The target is ribonuclease P/MRP protein subunit POP5 from Microbotryomycetes.

Target sequence: MVRFKHRYLLLHLLFPAAVDLDPLRREANADQPPSAESTFTPPHLSESSLISLLRDSLSVNFGDIGAGEVGGTFSIKYLSPSTSTVIIRVSREHFRTLWAALTLLRKVGGQECVARVVHVSGTIRKTQHAAIAHDRTQILLSAARKRSAAARQRKREATKPVETGAEDEVVEKQLLASEEKIMAMEA

Starting binder sequence: QSKENYKKYLELLDKLSKMIRKTTSEKSREKVIDLIFERNNPAGDGFNSSKELKQLDELIEELEKEIDQ

Predicted structure:
């Protein structure tokens, strides 16, 4: 049996202020602009600030000894603030403890945040493929929400349809940039 | 309703954090980590599902009693 020495955690940072968490409210507010998305500015994150947050969470929840054992065994391999995607490499022996510390995070950059591990792999290539698929889904969902909100706004204002060709080009550019950045990351 | 489920989910995370911090037993700590690892679905339908939040709350209460022994 082949045993990988490390685990790659694909992490999505969900900011409730940016996301409508009530599907019934979304349907009820279909004629209103999505104010949370239009006014929310994600916090600027650096790898060093995220490492500090994780070490603090490890120390608070697992004590200084546990934080010392885990804190030296992880590194951030990819960070995309625009898609809230992070890839963390951690030793096989400690990935469950790091996962728990990630789950118990309450705020990132001063904003309420839910950190969710969406994929775990022993190899960087499987993680890259999962990250590309995840980012693609997020980009396409964001574009679909914007298109739907624009259509509702045009009905209320009785304005001419917006040309969709420019929007498709922006989306395609975002998809290519995401894939390029993910594939450029080092093991 | 979704905000209420989200707030309940955060309360349950606080309970789990307290349990990990208070336990001195490696076996009990692993049980709490297992609960976090296998039952946590914050981005899915977890905090939109009052049933799943109630089940998690009940599991946390049972584990608290076990650890307090």
């Amino acid at each position: 049996m082949v045993r990988f020495k490390h685990r790659y955690l694909l992490l999505h940072l969900l900011f409730p202020a940016a996301v409508d968490l009530d599907p019934l409210r979304r349907e009820a507010n279909a004629d209103q602009p999505p104010s949370a998305e239009s006014t929310f500015t994600p916090p600027h994150l650096s790898e060093s600030s995220l490492i500090s947050l994780l070490r603090d969470s490890l120390s608070v929840n697992f004590g200084d000894i546990g934080a010392g054992e885990v804190g030296g065994t992880f590194s951030i391999k990819y960070l995309s603030p625009s898609t809230s995607t992070v890839i963390i490499r951690v030793s096989r022996e400690h990935f469950r403890t790091l996962w728990a510390a990630l789950t118990l995070l309450r705020k990132v950059g001063g904003q309420e945040c839910v950190a969710r591990v969406v994929h775990v792999s022993g190899t960087i290539r499987k993680t890259q493929h999962a990250a590309i698929a995840h980012d693609r889904t997020q980009i396409l969902l964001s574009a679909a929400r914007k298109r739907s909100a624009a259509a509702r706004q045009r009905k209320r204002e009785a304005t001419k349809p917006v040309e969709t060709g420019a929007e498709d080009e922006v989306v395609e550019k975002q998809l290519l940039a995401s894939e390029e950045k993910i594939m450029a990351m080092e093991a | 309703q979704s905000k209420e489920n989200y707030k309940k989910y955060l309360e349950l995370l606080d309970k789990l954090s307290k349990m990990i911090r208070k336990t001195t037993s490696e076996k009990s700590r692993e049980k709490v980590i297992d609960l976090i690892f296998e039952r946590n679905n914050p981005a899915g339908d977890g905090f939109n599902s009052s049933k799943e939040l109630k089940q998690l709350d009940e599991l946390i209460e049972e584990l608290e009693k076990e650890i307090d022994q």

Nothing here is measured experimentally; all structures and binding effects are computational predictions.

## Step 1: D14V

Once D14V is introduced, the predicted interaction with the target weakens. D14, on the binder's first helix, forms a salt bridge with target R106. Valine cannot supply that charge, and the variant has no reliable docked position. The starting design remains the template.

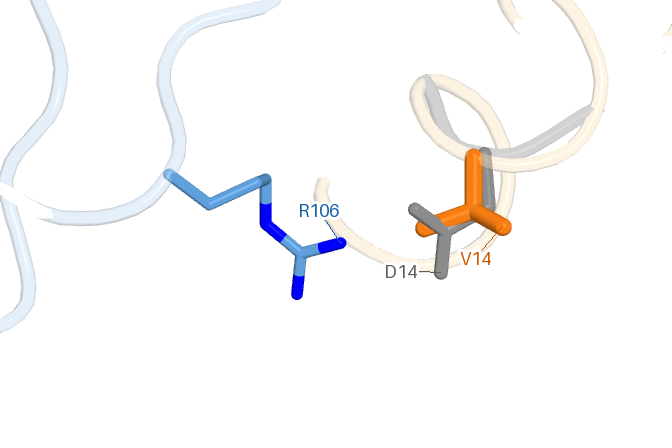
D14V laid onto the earlier design's pose near target R106, with the old side chain gray, the new one orange and the target's residues blue. Throughout, dashed lines are the polar contacts of just the one model drawn; the discussion ignores those that don't recur across predictions.

## Step 2: R21Q

In this model, R21Q appears to leave the binder much better at binding the target. Both side chains rest against target V60 from the first helix, so the local contact explains little. Elsewhere, binder K7 gains a salt bridge to target E112, and binder L10 and L13 settle against target V114 and R106, respectively, while binder E30 loses its bridge to target R96. A shorter, neutral side chain may let the helix seat better. This variant becomes the template.

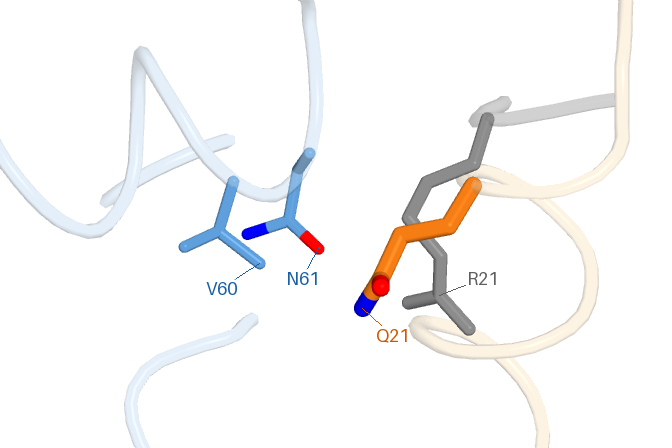
R21Q beside target V60 and N61.

## Step 3: K7D

Owing to K7D, the modelled complex weakens. The first-helix lysine pairs with target E112, whereas aspartate finds no lasting partner and may be repelled by that glutamate. Added packing of binder I36 against target L104 does not compensate, and K7 stays.

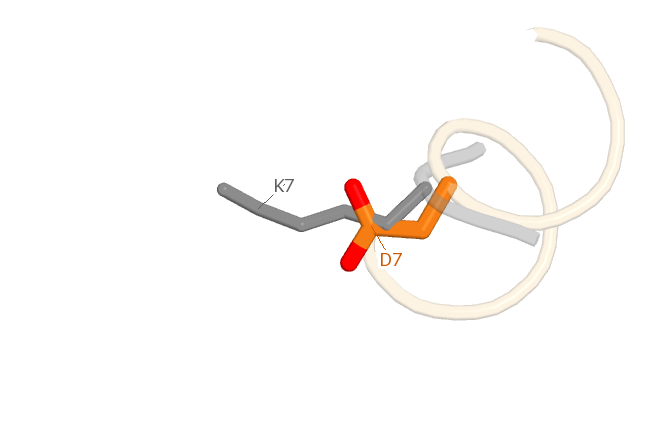
K7D, with the old binder laid onto the new pose and no target residue near enough to draw.

## Step 4: L16K+G46I

Against the target, the L16K+G46I variant is predicted to perform far worse than the template. Binder L16, in the first helix, lies against target L104, and loop residue G46 grazes target R116. The variant cannot be docked with confidence. A charge in a hydrophobic contact or a branched side chain in a tight loop could each be responsible. Neither substitution is kept.

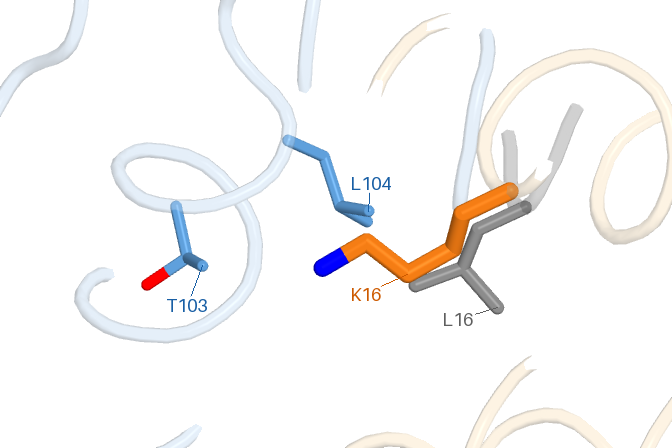
L16K beside target T103 and L104.

## Step 5: Q21W

Once Q21W is introduced, the computed interaction weakens sharply. The glutamine's contact with target V60 gives way to a model with no dependable binding arrangement. Although valine is hydrophobic, the space beside it probably cannot accommodate a rigid indole ring. Q21 is retained.

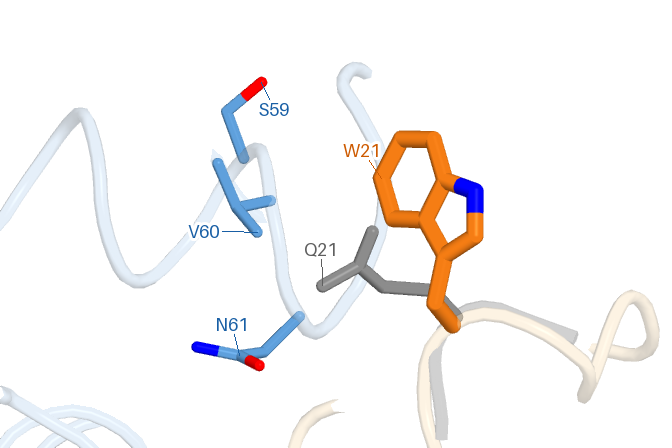
Q21W near target S59, V60 and N61.

## Step 6: K3R

In this model, K3R appears to leave the binder no better or worse at binding. Near the start of the first helix, either residue forms a salt bridge with target D20. Arginine adds a hydrogen bond to the backbone of target A17, without evident benefit. The template keeps K3.

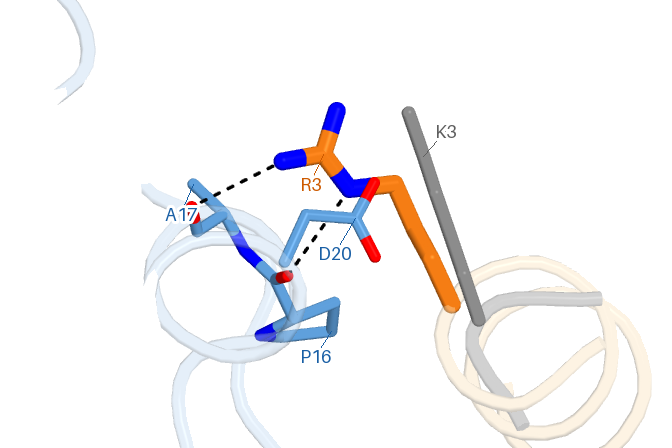
K3R with target P16, A17 and D20.

## Step 7: Q1L+I20V

Owing to Q1L+I20V, the complex is expected to weaken. At the binder's N terminus, glutamine has no persistent contact and leucine only brushes target V19 and R25. In the first helix, valine keeps the isoleucine's partners, target N61, F62 and L104, and binder I33 gains contact with target A100. Valine may fill its space less completely, but the contacts do not identify a cause. Both substitutions are dropped.

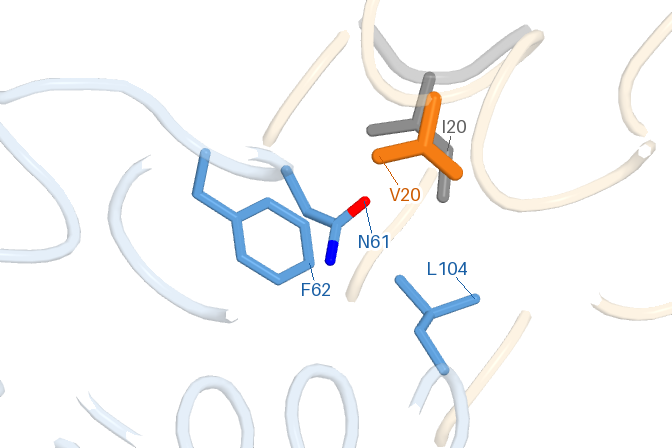
I20V against target N61, F62 and L104.

## Step 8: F47A

Against the target, the F47A variant performs worse than the template in the prediction. From the loop after the second helix, the phenylalanine reaches target L14, V114 and R116. Alanine retains just a glancing contact with R116, so the loop probably loses useful buried surface. F47 stays.

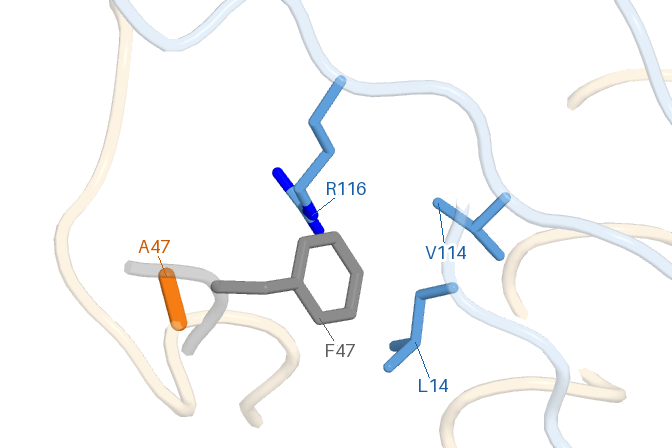
F47A near target L14, V114 and R116.

## Step 9: F37I

Once F37I is introduced, the predicted interaction strengthens. On the second helix, phenylalanine contacts target F95, R96 and W99, and isoleucine keeps the latter two. The first helix adjusts as well: binder L13 and S17 gain packing against target L104, and binder Y6 trades contact with target V19 for a hydrogen bond to target E112. Binder L10 loses its contact with E112 and K7 its salt bridge, so that bridge is evidently dispensable here. The smaller hydrophobic residue may let both helices fit better, and this variant becomes the template.

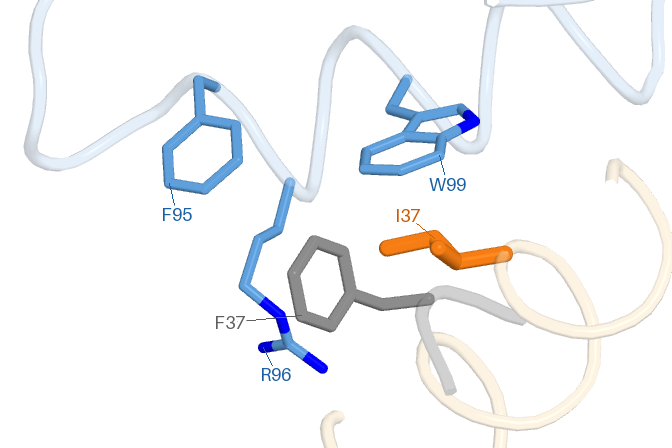
F37I beside target F95, R96 and W99.

## Step 10: P42M+G46A

In this model, P42M+G46A appears to leave the binder worse at binding. Both positions lie in the loop after the second helix. Neither residue at 42 holds a contact, while G46A removes a backbone hydrogen bond to target R116, and binder N40 comes against target W99. Proline and glycine both influence backbone shape, so either replacement could disturb the loop. The template is unchanged.

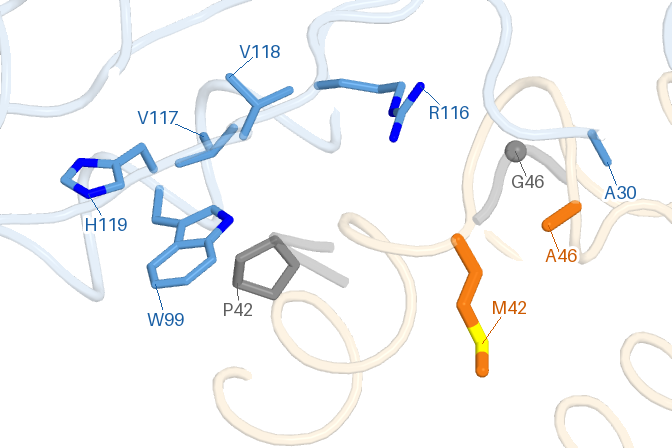
P42M+G46A with target A30, W99 and R116 through H119.

## Step 11: N40D

Owing to N40D, the modelled complex neither strengthens nor weakens appreciably. This loop asparagine only skims target T103, and aspartate makes no sustained contact, while binder N48 picks up a hydrogen bond to target R116. With so little contact to lose in this template, the substitution seems to matter little. N40 is kept.

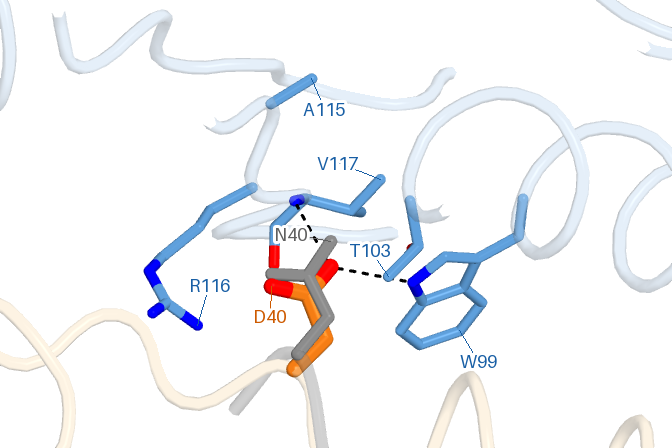
N40D near target W99, T103, A115, R116 and V117.

## Step 12: E30M

Against the target, the E30M variant is predicted to perform on par with the template. On the second helix, E30 again bridges to target R96 in this template, and methionine gives that up with no replacement. The bridge seems expendable, perhaps because binder D34 can also pair with R96. E30 remains.

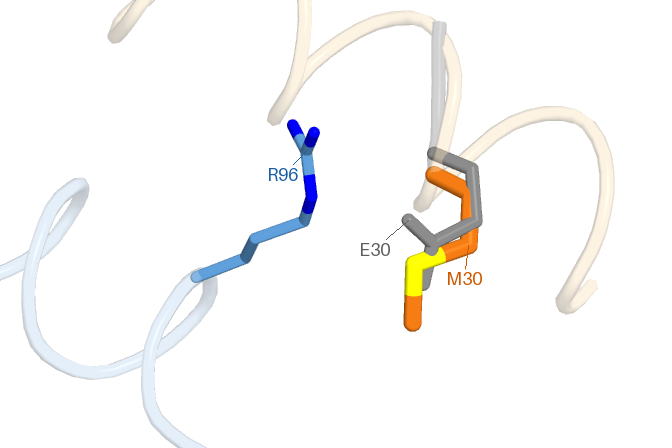
E30M beside target R96.

## Step 13: Q21N

Once Q21N is introduced, the computed interaction weakens. Asparagine keeps the amide but is a methylene shorter, and hardly reaches target V60 and N61, where glutamine sits snugly. Binder D14 loses its bridge to target R106, and binder R29 and I33 lose contact with target F62 and A100, respectively, although binder N40 gains target W99 and V117. Taken with arginine and tryptophan, this suggests that position 21 needs reach without excess bulk. Q21 stays.

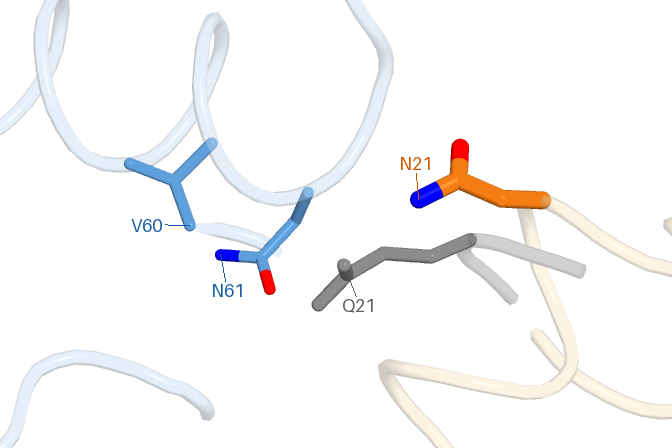
Q21N beside target V60 and N61.

## Step 14: S2M+L10Q

In this model, S2M+L10Q appears to leave the binder better at binding. In the first helix, S2 makes only marginal contact with target R25, whereas methionine lies against target D22. Glutamine at 10 preserves the leucine's packing on target R106 and adds a hydrogen bond, as suits an amide beside a guanidinium group. The loop also engages: binder N40 gains a backbone hydrogen bond to target W99, and both N40 and binder P42 meet target V117. The two substitutions cannot be credited separately, and both enter the template.

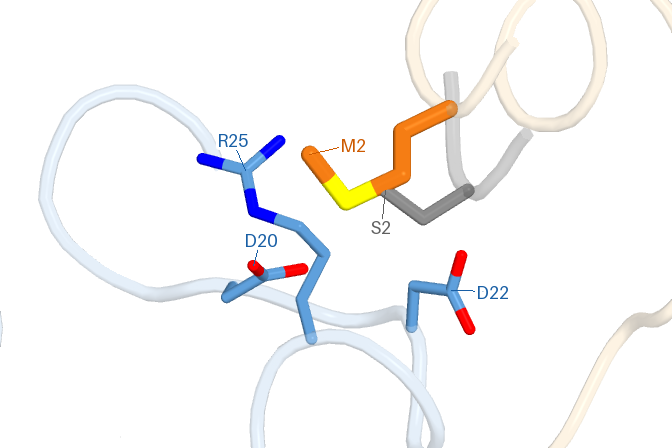
S2M near target D20, D22 and R25.

## Step 15: P42T

Owing to P42T, the predicted complex weakens. The loop proline now nestles against target W99, V117, V118 and H119, while threonine only grazes target R116. The binder shifts, gaining some contacts through M2 and Y6 but losing its M2 contact with target D22, its Q10 packing on target R106 and its N40 backbone bond to W99. Proline's ring probably both shapes the loop and covers this patch, and it is retained.

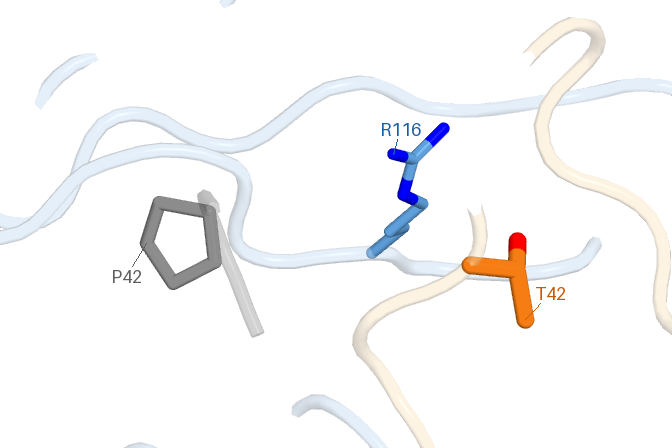
P42T near target R116, with the old binder laid onto the new pose.

## Step 16: D14W

Against the target, the D14W variant is expected to perform worse than the template. Tryptophan scarcely contacts target R106, and the salt bridge is gone. The binder moves, bringing its Y6 and Y9 onto target V114 but breaking its N40 hydrogen bonds to target W99 and A115. Since valine also fares worse, the carboxylate is likely what matters. D14 stays.

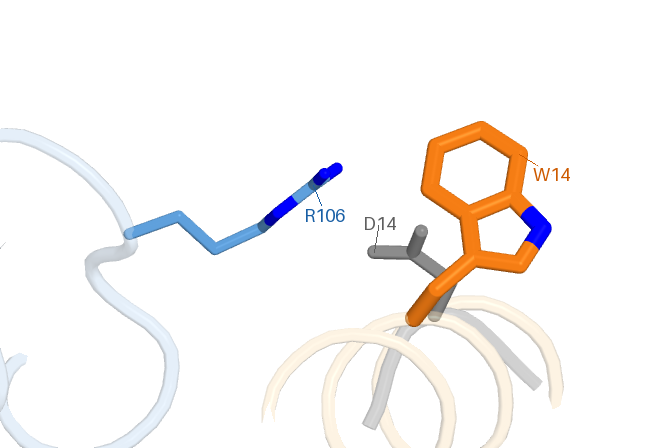
D14W beside target R106.

## Step 17: I36H

Once I36H is introduced, the modelled interaction weakens greatly. From the second helix, isoleucine fits against target A100, T103 and L104, while histidine keeps only a faint contact with T103. Binder S17 and I37 also lose their packing on L104 and A100, respectively, and new contacts from binder Y6 and F47 do not make up for it. A flat, polar ring seems poorly suited to this largely nonpolar surface. I36 is kept.

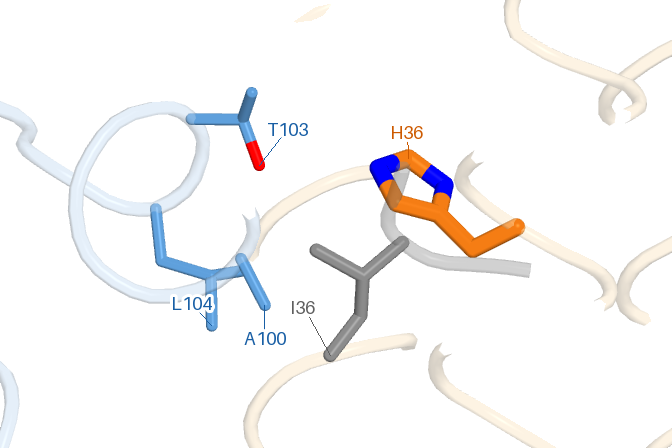
I36H with target A100, T103 and L104.

## Step 18: Y6A+Y9L

In this model, Y6A+Y9L appears to leave the binder much worse at binding. On the first helix, Y6 covers target P16 and L21, and Y9 just brushes target T103. Neither replacement holds a contact. Further along, binder I20 loses target N61, and binder Q21 exchanges its packing on target V60 for a hydrogen bond to that residue's backbone. The contacts point more toward Y6, but neither substitution is tested alone. Both tyrosines stay.

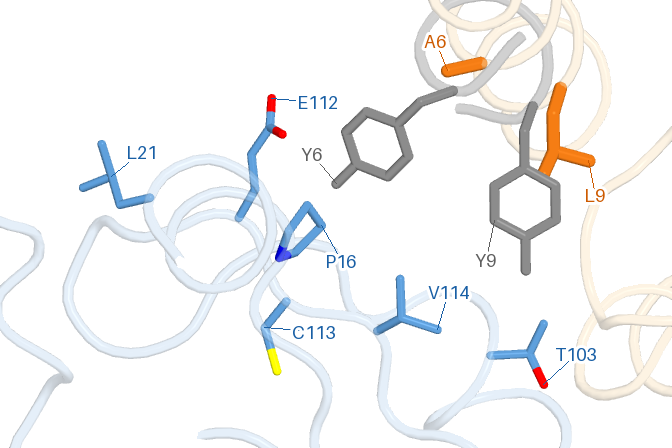
Y6A+Y9L with target P16, L21, T103, E112, C113 and V114.

## What the target favors

The best design comes from step 14 and carries S2M+L10Q+R21Q+F37I. Its interface is confidently modelled, and it is predicted to bind far better than the starting design.

Final binder sequence: QMKENYKKYQELLDKLSKMIQKTTSEKSREKVIDLIIERNNPAGDGFNSSKELKQLDELIEELEKEIDQ

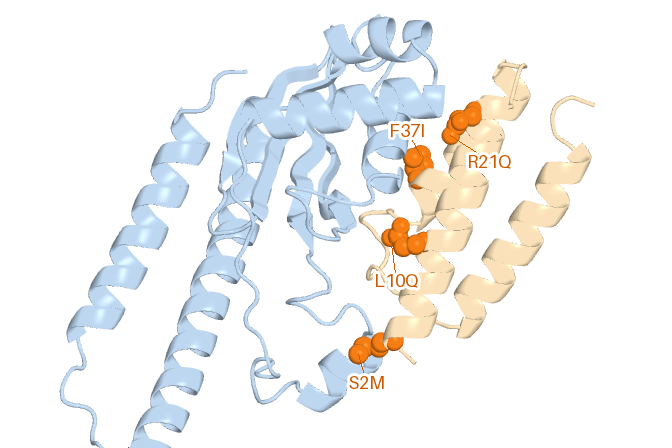
The whole final complex, with the target pale blue, the binder pale orange and the side chains that differ from the start as orange spheres.

The predictions favor an aliphatic center on the target's helical face. Binder L13, I20, I33, I36 and I37 together cover target F62, W99, A100, T103 and L104. Position 36 strongly prefers isoleucine to histidine, and position 37 prefers it to phenylalanine.

Around that center, they favor well-matched polar residues: an aspartate at binder position 14 for target R106, and a glutamine at 21 against target V60 and N61, where longer, shorter and bulkier residues all fare worse. Binder Q10 also suits R106, though its benefit is seen only together with M2. Salt bridges are not equally valuable, since the one from binder E30 to target R96 can go at no apparent cost.

At the edges, the models favor proline at binder position 42 against the target's V117 strand, a large hydrophobic side chain at 47 and, less certainly, tyrosine at 6 and glycine at 46. They argue against putting an acid at position 7, replacing the acid at 14 with a hydrophobic residue, crowding position 21 or introducing polar groups into the hydrophobic center.